# Nanobody substitutions against a bacterial YdhG-like protein

The target was a YdhG-like domain-containing protein from bacteria.

Target sequence: MSGADDVDAYIDGFPPETADRLRRVRAAITGEVPGGELRMRYGMPAVMLGGRYALHFAGWKKHIGLYPVPALDEAVEAEIAPYRSKTDSVVFPHTRPVPYDLIGRVTAAILALRADVR

Starting nanobody sequence: QLQLVESGGGLVQPGGSLRLSCEASGSTSSILLTAWYRQAPGKQRELVAWIDDDGDINYADSVKGRFTISRDNAKNTVYLQMNSLRPEDTAIYYCAAVLLGPGGVTQHWGKGTPVTVSS

Here is the predicted structure of the unmutated complex.
């Protein structure tokens, strides 16, 4: 039994439209982390980024959440600013198109920040 | 140092109601989400309901329509209103908070509050 199977079960528990969005968010993240392990952490899916870092994503009634998203470089930060909720929380309302390409770029930016940490 | 204290558990008849409280103190500003879990005897701990820092909500299918999670930010307290209780809801209910910190994401647990639904 793999962590990917557990994440599939989590996603399958949502209404079809939300489940489709969650699968696309997963693909956007995993596309930037080849071989990145999927796990359930704290009741939500996570893609392991290596070491102690993970990027969590979760379905909610009104939005999809992405956690943690630290401060990013100026260009990417300007693009995610409309989606920031609380410090290091980013949310995408179901009432608007989810920006999957941006999620990929956010993931890459987080990986770049991780490479700079001792 | 985050501390979580549950209260409101007890004995109740089937069809009855209980309101659980989870009061947070200490480093509460970094809480990303708060959740209620439960663990019945001989079973694995399961996620019941959770609320994020925007106030958006999720429930396990087994409690949807019967349980309501809510938050009072002024009191740093998250509630679980449990209605139409069934014997299968008997468990120790745990409050958990997920925090965003300098080293990433961490989880903190309360000590639990027992709920018994029995005729």
């Amino acid at each position: 039994m793999s962590g990917a199977d557990d994440v599939d079960a989590y996603i399958d528990g949502f209404p079809p439209e939300t489940a489709d969005r969650l699968r696309r968010v997963r693909a956007a993240i995993t596309g930037e982390v080849p071989g990145g392990e999927l796990r359930m952490r704290y009741g939500m899916p996570a893609v392991m980024l290596g070491g102690r870092y993970a990027l969590h994503f979760a379905g909610w009634k009104k939005h999809i959440g992405l956690y943690p998203v630290p401060a990013l470089d100026e260009a990417v930060e300007a693009e995610i600013a409309p989606y920031r909720s609380k410090t290091d929380s980013v949310v995408f309302p179901h009432t608007r198109p989810v920006p999957y390409d941006l999620i990929g770029r956010v993931t890459a930016a987080i990986l770049a920040l991780r490479a700079d940490v001792r | 140092q985050l501390q979580l204290v549950e209260s409101g558990g007890g004995l109740v008849q089937p069809g009855g109601s209980l309101r659980l409280s989870c009061e947070a103190s200490g480093s509460t500003s970094s809480i990303l989400l708060t959740a209620w879990y439960r663990q019945a005897p001989g079973k694995q701990r399961e996620l019941v309901a959770w609320i994020d820092d925007d106030g958006d909500i999720n429930y396990a299918d087994s409690v949807k329509g019967r349980f309501t999670i809510s938050r009072d930010n002024a009191k740093n307290t998250v509630y679980l209103q449990m209605n139409s209780l069934r014997p299968e809801d008997t468990a120790i209910y745990y409050c958990a908070a997920v925090l965003l910190g300098p080293g990433g994401v961490t989880q903190h647990w309360g000590k639990g509050t027992p709920v018994t639904v029995s005729s």

Every structure and binding outcome here was predicted by computer, and none was measured in an assay.

## Trial 1: Ile31Tyr, Asp53Lys and Leu100Tyr

The first trial changed all three binding loops, with Ile31Tyr in CDR1, Asp53Lys in CDR2 and Leu100Tyr in CDR3, and computed binding went down sharply. In the starting nanobody, Ile31 had grazed the target's Lys86, Asp53 had rested against that same lysine, and Leu100 had lain on the target's Pro68 and Asp88.

The variant could not be placed reliably on the target. A new positive charge beside Lys86 may have been repelled, or the tyrosines may have been too large, but no single substitution could be blamed. The starting design remained the parent sequence, the one on which the next trial was built.

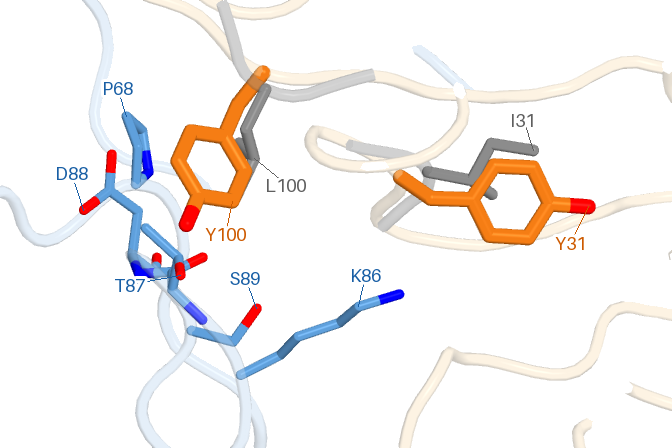
Leu100Tyr and Ile31Tyr are laid onto the parent's pose near target Pro68, Lys86 and Asp88, with old side chains in gray, new ones in orange and target residues in blue. Here and below, any dashes link polar atoms that lie close in one sampled model; the text counts only contacts that most of the models share.

## Trial 2: Asp56Ile

Asp56Ile, in CDR2, sent computed binding far down. The aspartate had nestled against the target's stretch from Trp60 to His63, hydrogen bonding to the backbone of Lys62 and His63 and to the histidine's side chain. An isoleucine side chain can make none of those bonds, which may explain why the variant had no dependable pose. It was set aside.

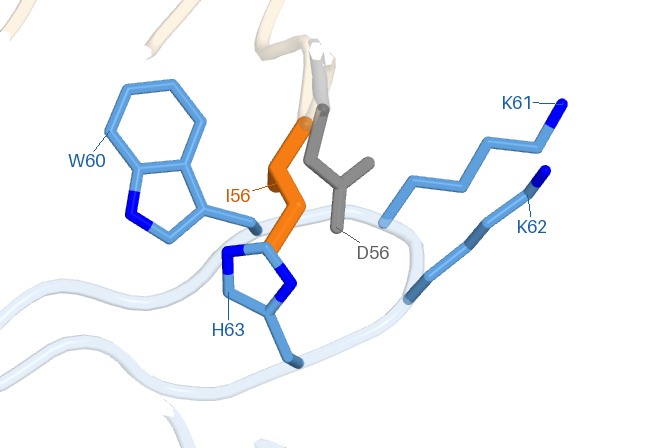
Asp56Ile is overlaid on the parent's pose beside target Trp60, Lys61, Lys62 and His63.

## Trial 3: Leu32Pro

With Leu32Pro in CDR1, computed binding fell steeply. The leucine had leaned on the target's Tyr67, a natural pairing of a hydrophobic side chain with an aromatic ring. Proline has less reach and restricts the backbone, so it may have both removed that contact and distorted the loop, though the modelled complex was too uncertain to tell. Leucine stayed.

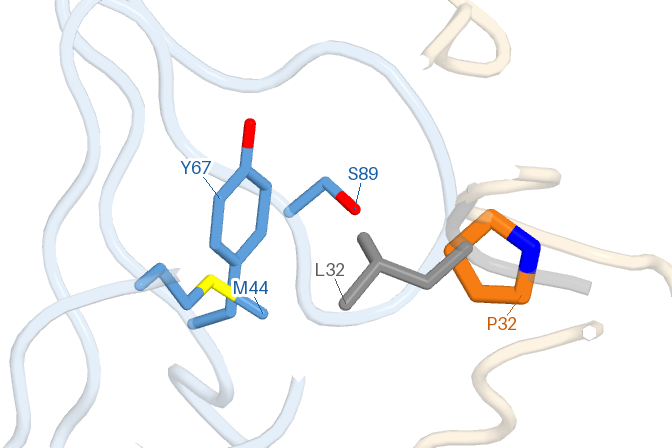
Leu32Pro is superimposed on the parent's pose, with target Met44, Tyr67 and Ser89.

## Trial 4: Asp54Tyr

The CDR2 substitution Asp54Tyr lowered computed binding. Asp54 had touched the target's His63 and formed a hydrogen bond with its Ser85. No trustworthy pose emerged for the tyrosine variant, but a large ring was plausibly a poor replacement for a short polar group between those partners. The parent sequence kept its aspartate.

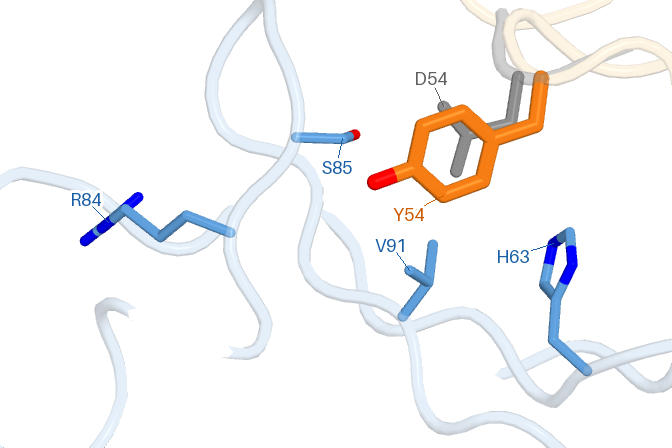
Asp54Tyr is shown with target His63, Arg84, Ser85 and Val91.

## Trial 5: Asn58Tyr

Asn58Tyr came next, also in CDR2, and computed binding went down. The asparagine had sat against the target's Phe14 and Trp60 while hydrogen bonding to the backbone of Gly59. Aromatic neighbours might seem to invite another ring, yet tyrosine probably could not reproduce that close backbone bond. The variant's placement was uncertain, and it was not carried forward.

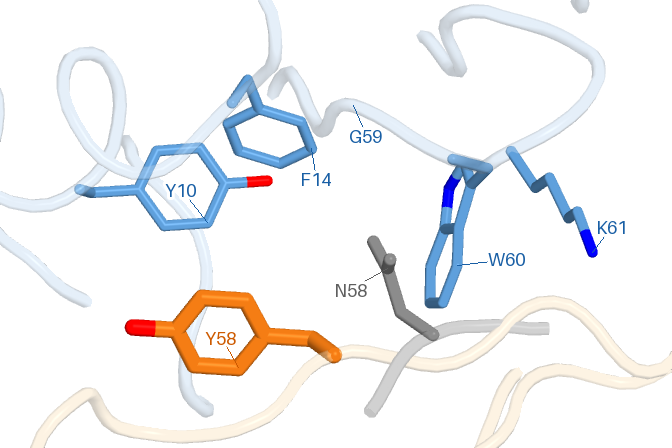
Asn58Tyr appears among target Tyr10, Phe14, Gly59 and Trp60.

## Trial 6: Leu32His

Back in CDR1, Leu32His reduced computed binding. Histidine leaves the backbone freer than proline does, but it too gave no reliable pose. Taken together, the two substitutions suggested that leucine's hydrophobic fit against the target's Tyr67 mattered in its own right. The parent sequence was unchanged.

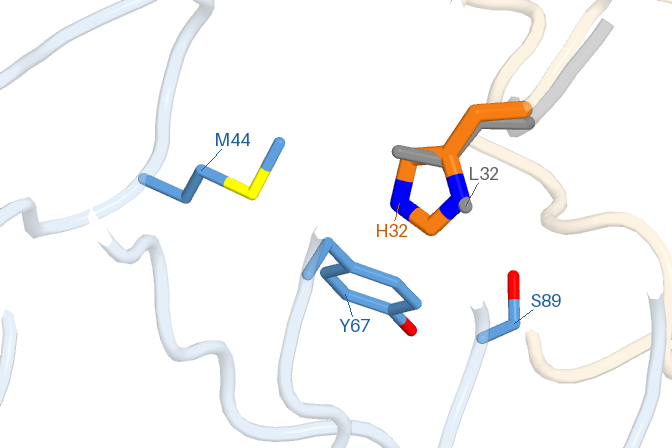
Leu32His is laid onto the parent's pose near target Met44, Tyr67 and Ser89.

## Trial 7: Asp56Arg

When Asp56Arg reversed a charge in CDR2, computed binding dropped. The resulting pose was doubtful, but a long, positive side chain seemed ill suited to a site beside the target's Lys61 and Lys62. Arginine and isoleucine both lack aspartate's compact hydrogen-bond acceptor, a possible common cause of the two losses. Asp56 was retained.

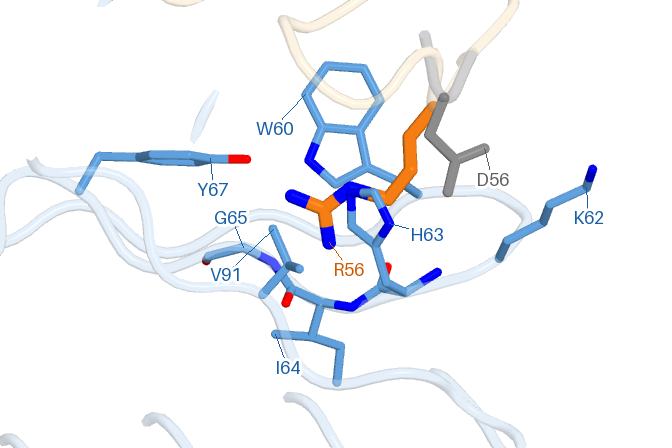
Asp56Arg is overlaid on the parent's pose, with target residues including Trp60, Lys62, His63 and Tyr67.

## Trial 8: Leu100Val

Leu100Val shortened a CDR3 side chain, and computed binding went up. Valine met the same target residues as leucine, Pro68 and Asp88, while the nanobody's framework residue Leu47 lost its contact with target Gly43. Those contacts did not explain the gain, although a smaller residue may have let the loop settle more comfortably. This variant became the parent sequence.

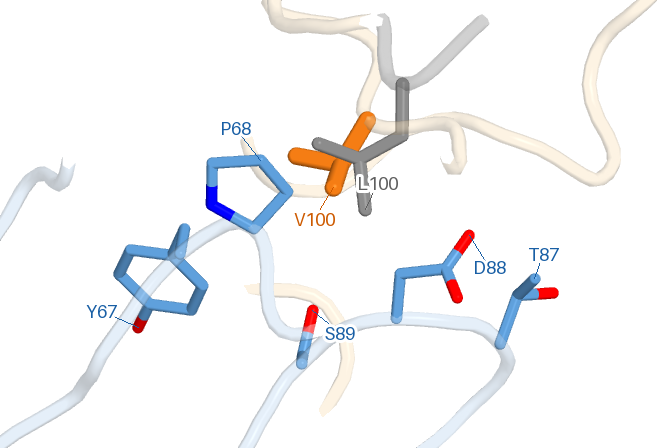
Leu100Val is shown beside target Tyr67, Pro68 and Asp88.

## Trial 9: Ile57Ala

After Ile57Ala in CDR2, computed binding stayed about level. In the parent sequence, the isoleucine had only brushed the target's Trp60 and Lys61, and alanine made no consistent contact at all. The side chain apparently contributed little, despite lying between two sensitive positions. The substitution was not kept.

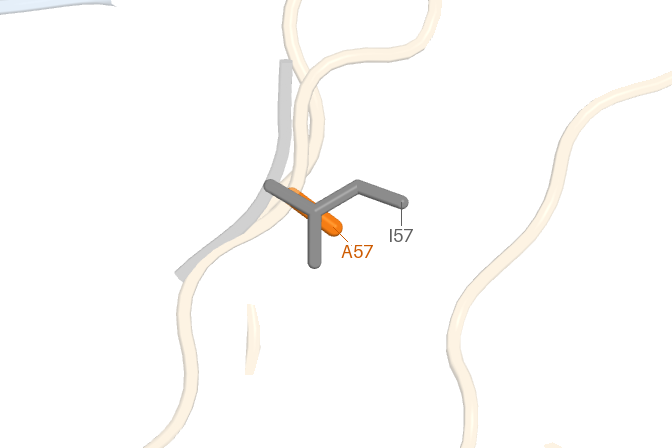
Ile57Ala is shown with the earlier binder laid onto the new pose and no target residue near enough to draw.

## Trial 10: Ser29Thr, Pro102Ser and Gly104Ser

This trial combined Ser29Thr in CDR1 with Pro102Ser and Gly104Ser in CDR3, and computed binding rose. Position 29 kept its backbone hydrogen bond to the target's Lys86, and position 104 still only skimmed target Pro68. The visible change centred on position 102. Proline had made glancing contact with the target's Pro70, Asp88 and Arg114, whereas Ser102 and its neighbour Gly103 both hydrogen bonded to Asp88 through their backbones.

Proline has no backbone NH to offer a carboxylate, so replacing it was a plausible source of the gain, but that substitution was never tested alone. All three passed into the new parent sequence.

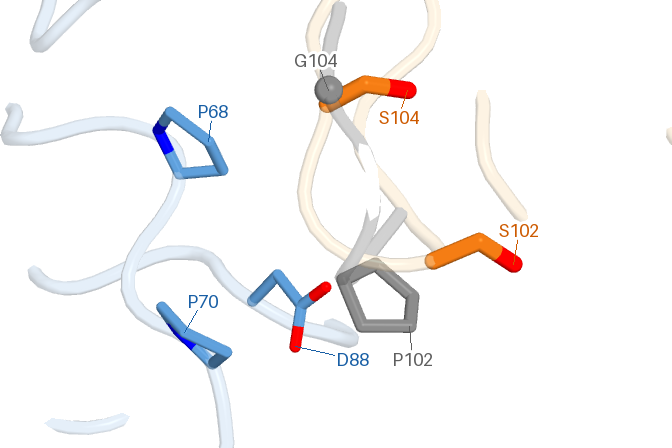
Pro102Ser and Gly104Ser appear with target Pro68, Pro70 and Asp88.

## Trial 11: Val100Ser

Val100Ser in CDR3 left computed binding much as it was. Valine had by now been touching the target's Tyr67, Pro68 and Asp88, while serine contacted only Asp88 and hydrogen bonded to it. The backbone bonds from nanobody Ser102 and Gly103 to that aspartate disappeared.

Elsewhere, the nanobody's Leu33 replaced Leu32 against target Met44, and its Asp56 and Ile57 gained bonds to the target backbone at His63 and Lys61, respectively. Gains and losses seemed to cancel, and valine stayed.

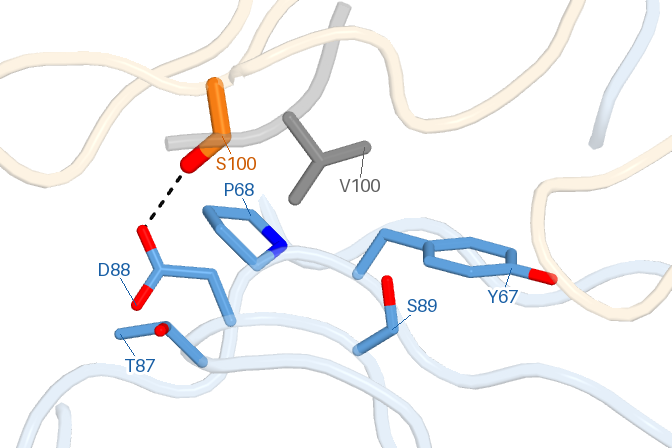
Val100Ser is drawn with target Tyr67, Pro68 and Asp88.

## Trial 12: Val98Ala, Ser102Lys and Val105Pro

Three CDR3 substitutions, Val98Ala, Ser102Lys and Val105Pro, together drove computed binding far down. Val98 had rested on the target's Tyr42, Ser102 had bonded to its Asp88, and Val105 had fitted among its Tyr42, His56, Tyr67 and Pro68. Lost hydrophobic contact or a reshaped loop could have been responsible, but the variant gave no credible pose and the three effects could not be separated. None was kept.

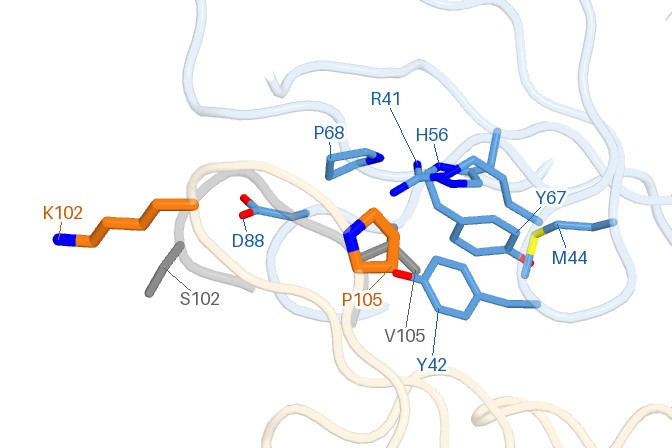
Val105Pro and Ser102Lys are shown near target Tyr42, His56, Tyr67, Pro68 and Asp88.

## Trial 13: Val105Trp

Val105Trp alone, in CDR3, brought a large fall in computed binding. The target's Tyr42, His56, Tyr67 and Pro68 had already surrounded the valine, and the tryptophan variant could not be positioned with confidence. The likely reading was that this site suited a small hydrophobic group and had no room for a double ring. Val105 remained.

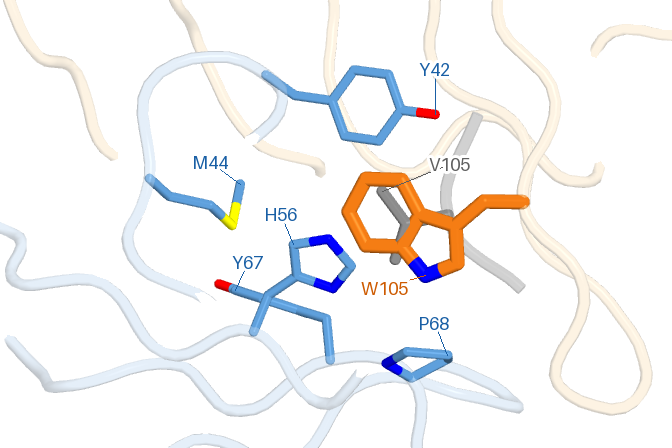
Val105Trp appears among target Tyr42, Met44, His56, Tyr67 and Pro68.

## Trial 14: Asp53Tyr

With Asp53Tyr in CDR2, computed binding hardly moved. Aspartate had formed a salt bridge with the target's Lys86, and tyrosine gave that up while still lying against the lysine. Nanobody Asp56 gained a bond to the backbone of target His63, while Leu32, Trp50 and Val100 lost contacts with target Met44, Gly43 and Tyr67, respectively. The salt bridge thus looked replaceable, though the parent sequence kept it.

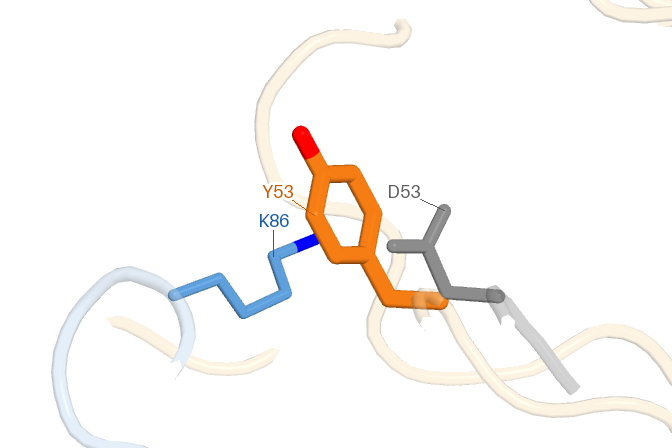
Asp53Tyr is shown next to target Lys86.

## Trial 15: Thr29Glu, Asp53Tyr and Gly103Arg

Thr29Glu, Asp53Tyr and Gly103Arg, one in each loop, produced no clear change in computed binding. Glu29 preserved the backbone bond to target Lys86, and the nanobody's Tyr53 again lay against that lysine. Arg103 exchanged glycine's backbone bond to target Asp88 for a hydrogen bond to the target's own Tyr53, but came close to the positive charges of target Arg52 and Arg114.

Meanwhile, nanobody Ser102 gained a backbone bond to Arg114, and Val105 lost touch with target Pro68. Repulsion may have offset the new bonds. The set was not adopted.

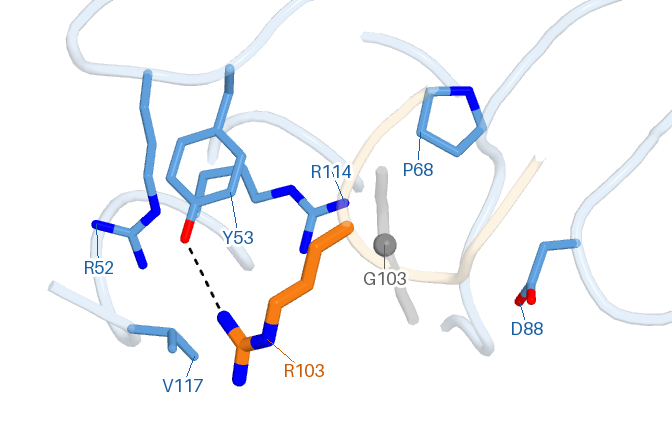
Gly103Arg is drawn with target residues including Arg52, Tyr53, Asp88 and Arg114.

## Trial 16: Gln107Glu

Gln107Glu added a negative charge to CDR3, and computed binding held steady. Both side chains rested on the target's Tyr42, suggesting that their similar shape mattered more than their charge. Nanobody Gly103 gained a backbone bond to target Arg114, and Trp50 parted from target Gly43. Glutamine stayed in the parent sequence.

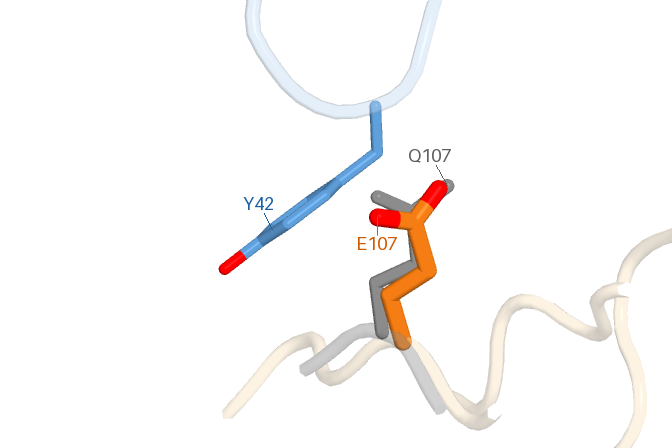
Gln107Glu appears beside target Tyr42.

## Trial 17: Asp52Ser

Asp52Ser, in CDR2, sent computed binding up by a large margin. Serine sat against the target's Trp60 just as aspartate had, so the differences lay around it. Nanobody Leu32 took over from Leu33 against Trp60, and Asp54 gained a hydrogen bond to target His63. Trp50 lost contact with target Gly43, and Asp53 no longer pressed against target Lys86, although their salt bridge survived.

One interpretation was that a small neutral residue was easier to bury beside tryptophan and eased repulsion among the loop's aspartates. The substitution was kept.

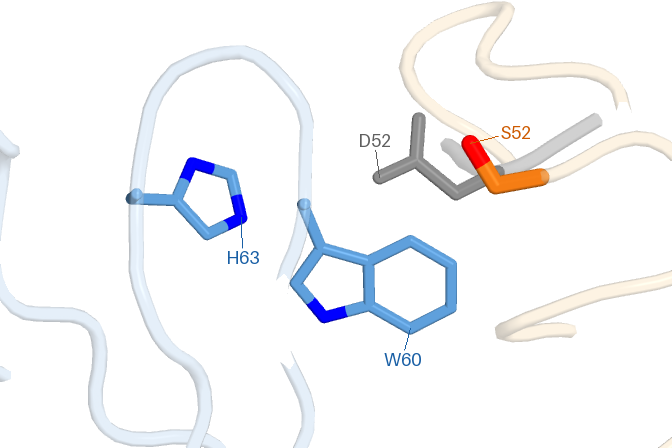
Asp52Ser is shown with target Trp60 and His63.

## Ser29Thr, Asp52Ser, Leu100Val, Pro102Ser and Gly104Ser together

The best design overall carried these five substitutions, and its computed binding was far above that of the starting nanobody, with a confidently predicted interface.

Final sequence: QLQLVESGGGLVQPGGSLRLSCEASGSTTSILLTAWYRQAPGKQRELVAWISDDGDINYADSVKGRFTISRDNAKNTVYLQMNSLRPEDTAIYYCAAVLVGSGSVTQHWGKGTPVTVSS

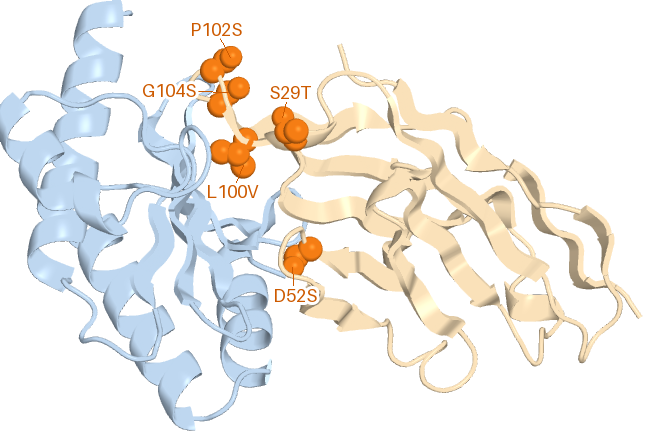
The whole final complex is shown with the target in pale blue, the binder in pale orange and the side chains that differ from the start as orange spheres.

So what did this target want from a binder? The predictions favored well-fitted hydrophobic side chains against its aromatic residues. The nanobody's Leu32 met target Met44, Trp60 and Tyr67, and its Trp50 also lay on Trp60. In CDR3, Val98 and Gln107 covered target Tyr42, while Val105 fitted among Tyr42, His56, Tyr67 and Pro68. Small residues were preferred at two other nanobody positions: serine at 52, and valine or serine at 100.

Around that core, the predictions favored short polar side chains in CDR2, namely Asp54, Asp56 and Asn58, near the target's stretch from Gly59 to His63. The best design also used its backbone, bonding from positions 29 and 31 to target Lys86 and from a proline-free 102 and 103 to target Asp88. Nanobody positions 29, 57 and 107 tolerated the alternatives tried, and position 53 accepted tyrosine.

The changes to avoid in the binder, as far as the predictions went, were proline or histidine at 32, tyrosine at 54 or 58, a hydrophobic or positive replacement for Asp56, and a bulky ring at 105.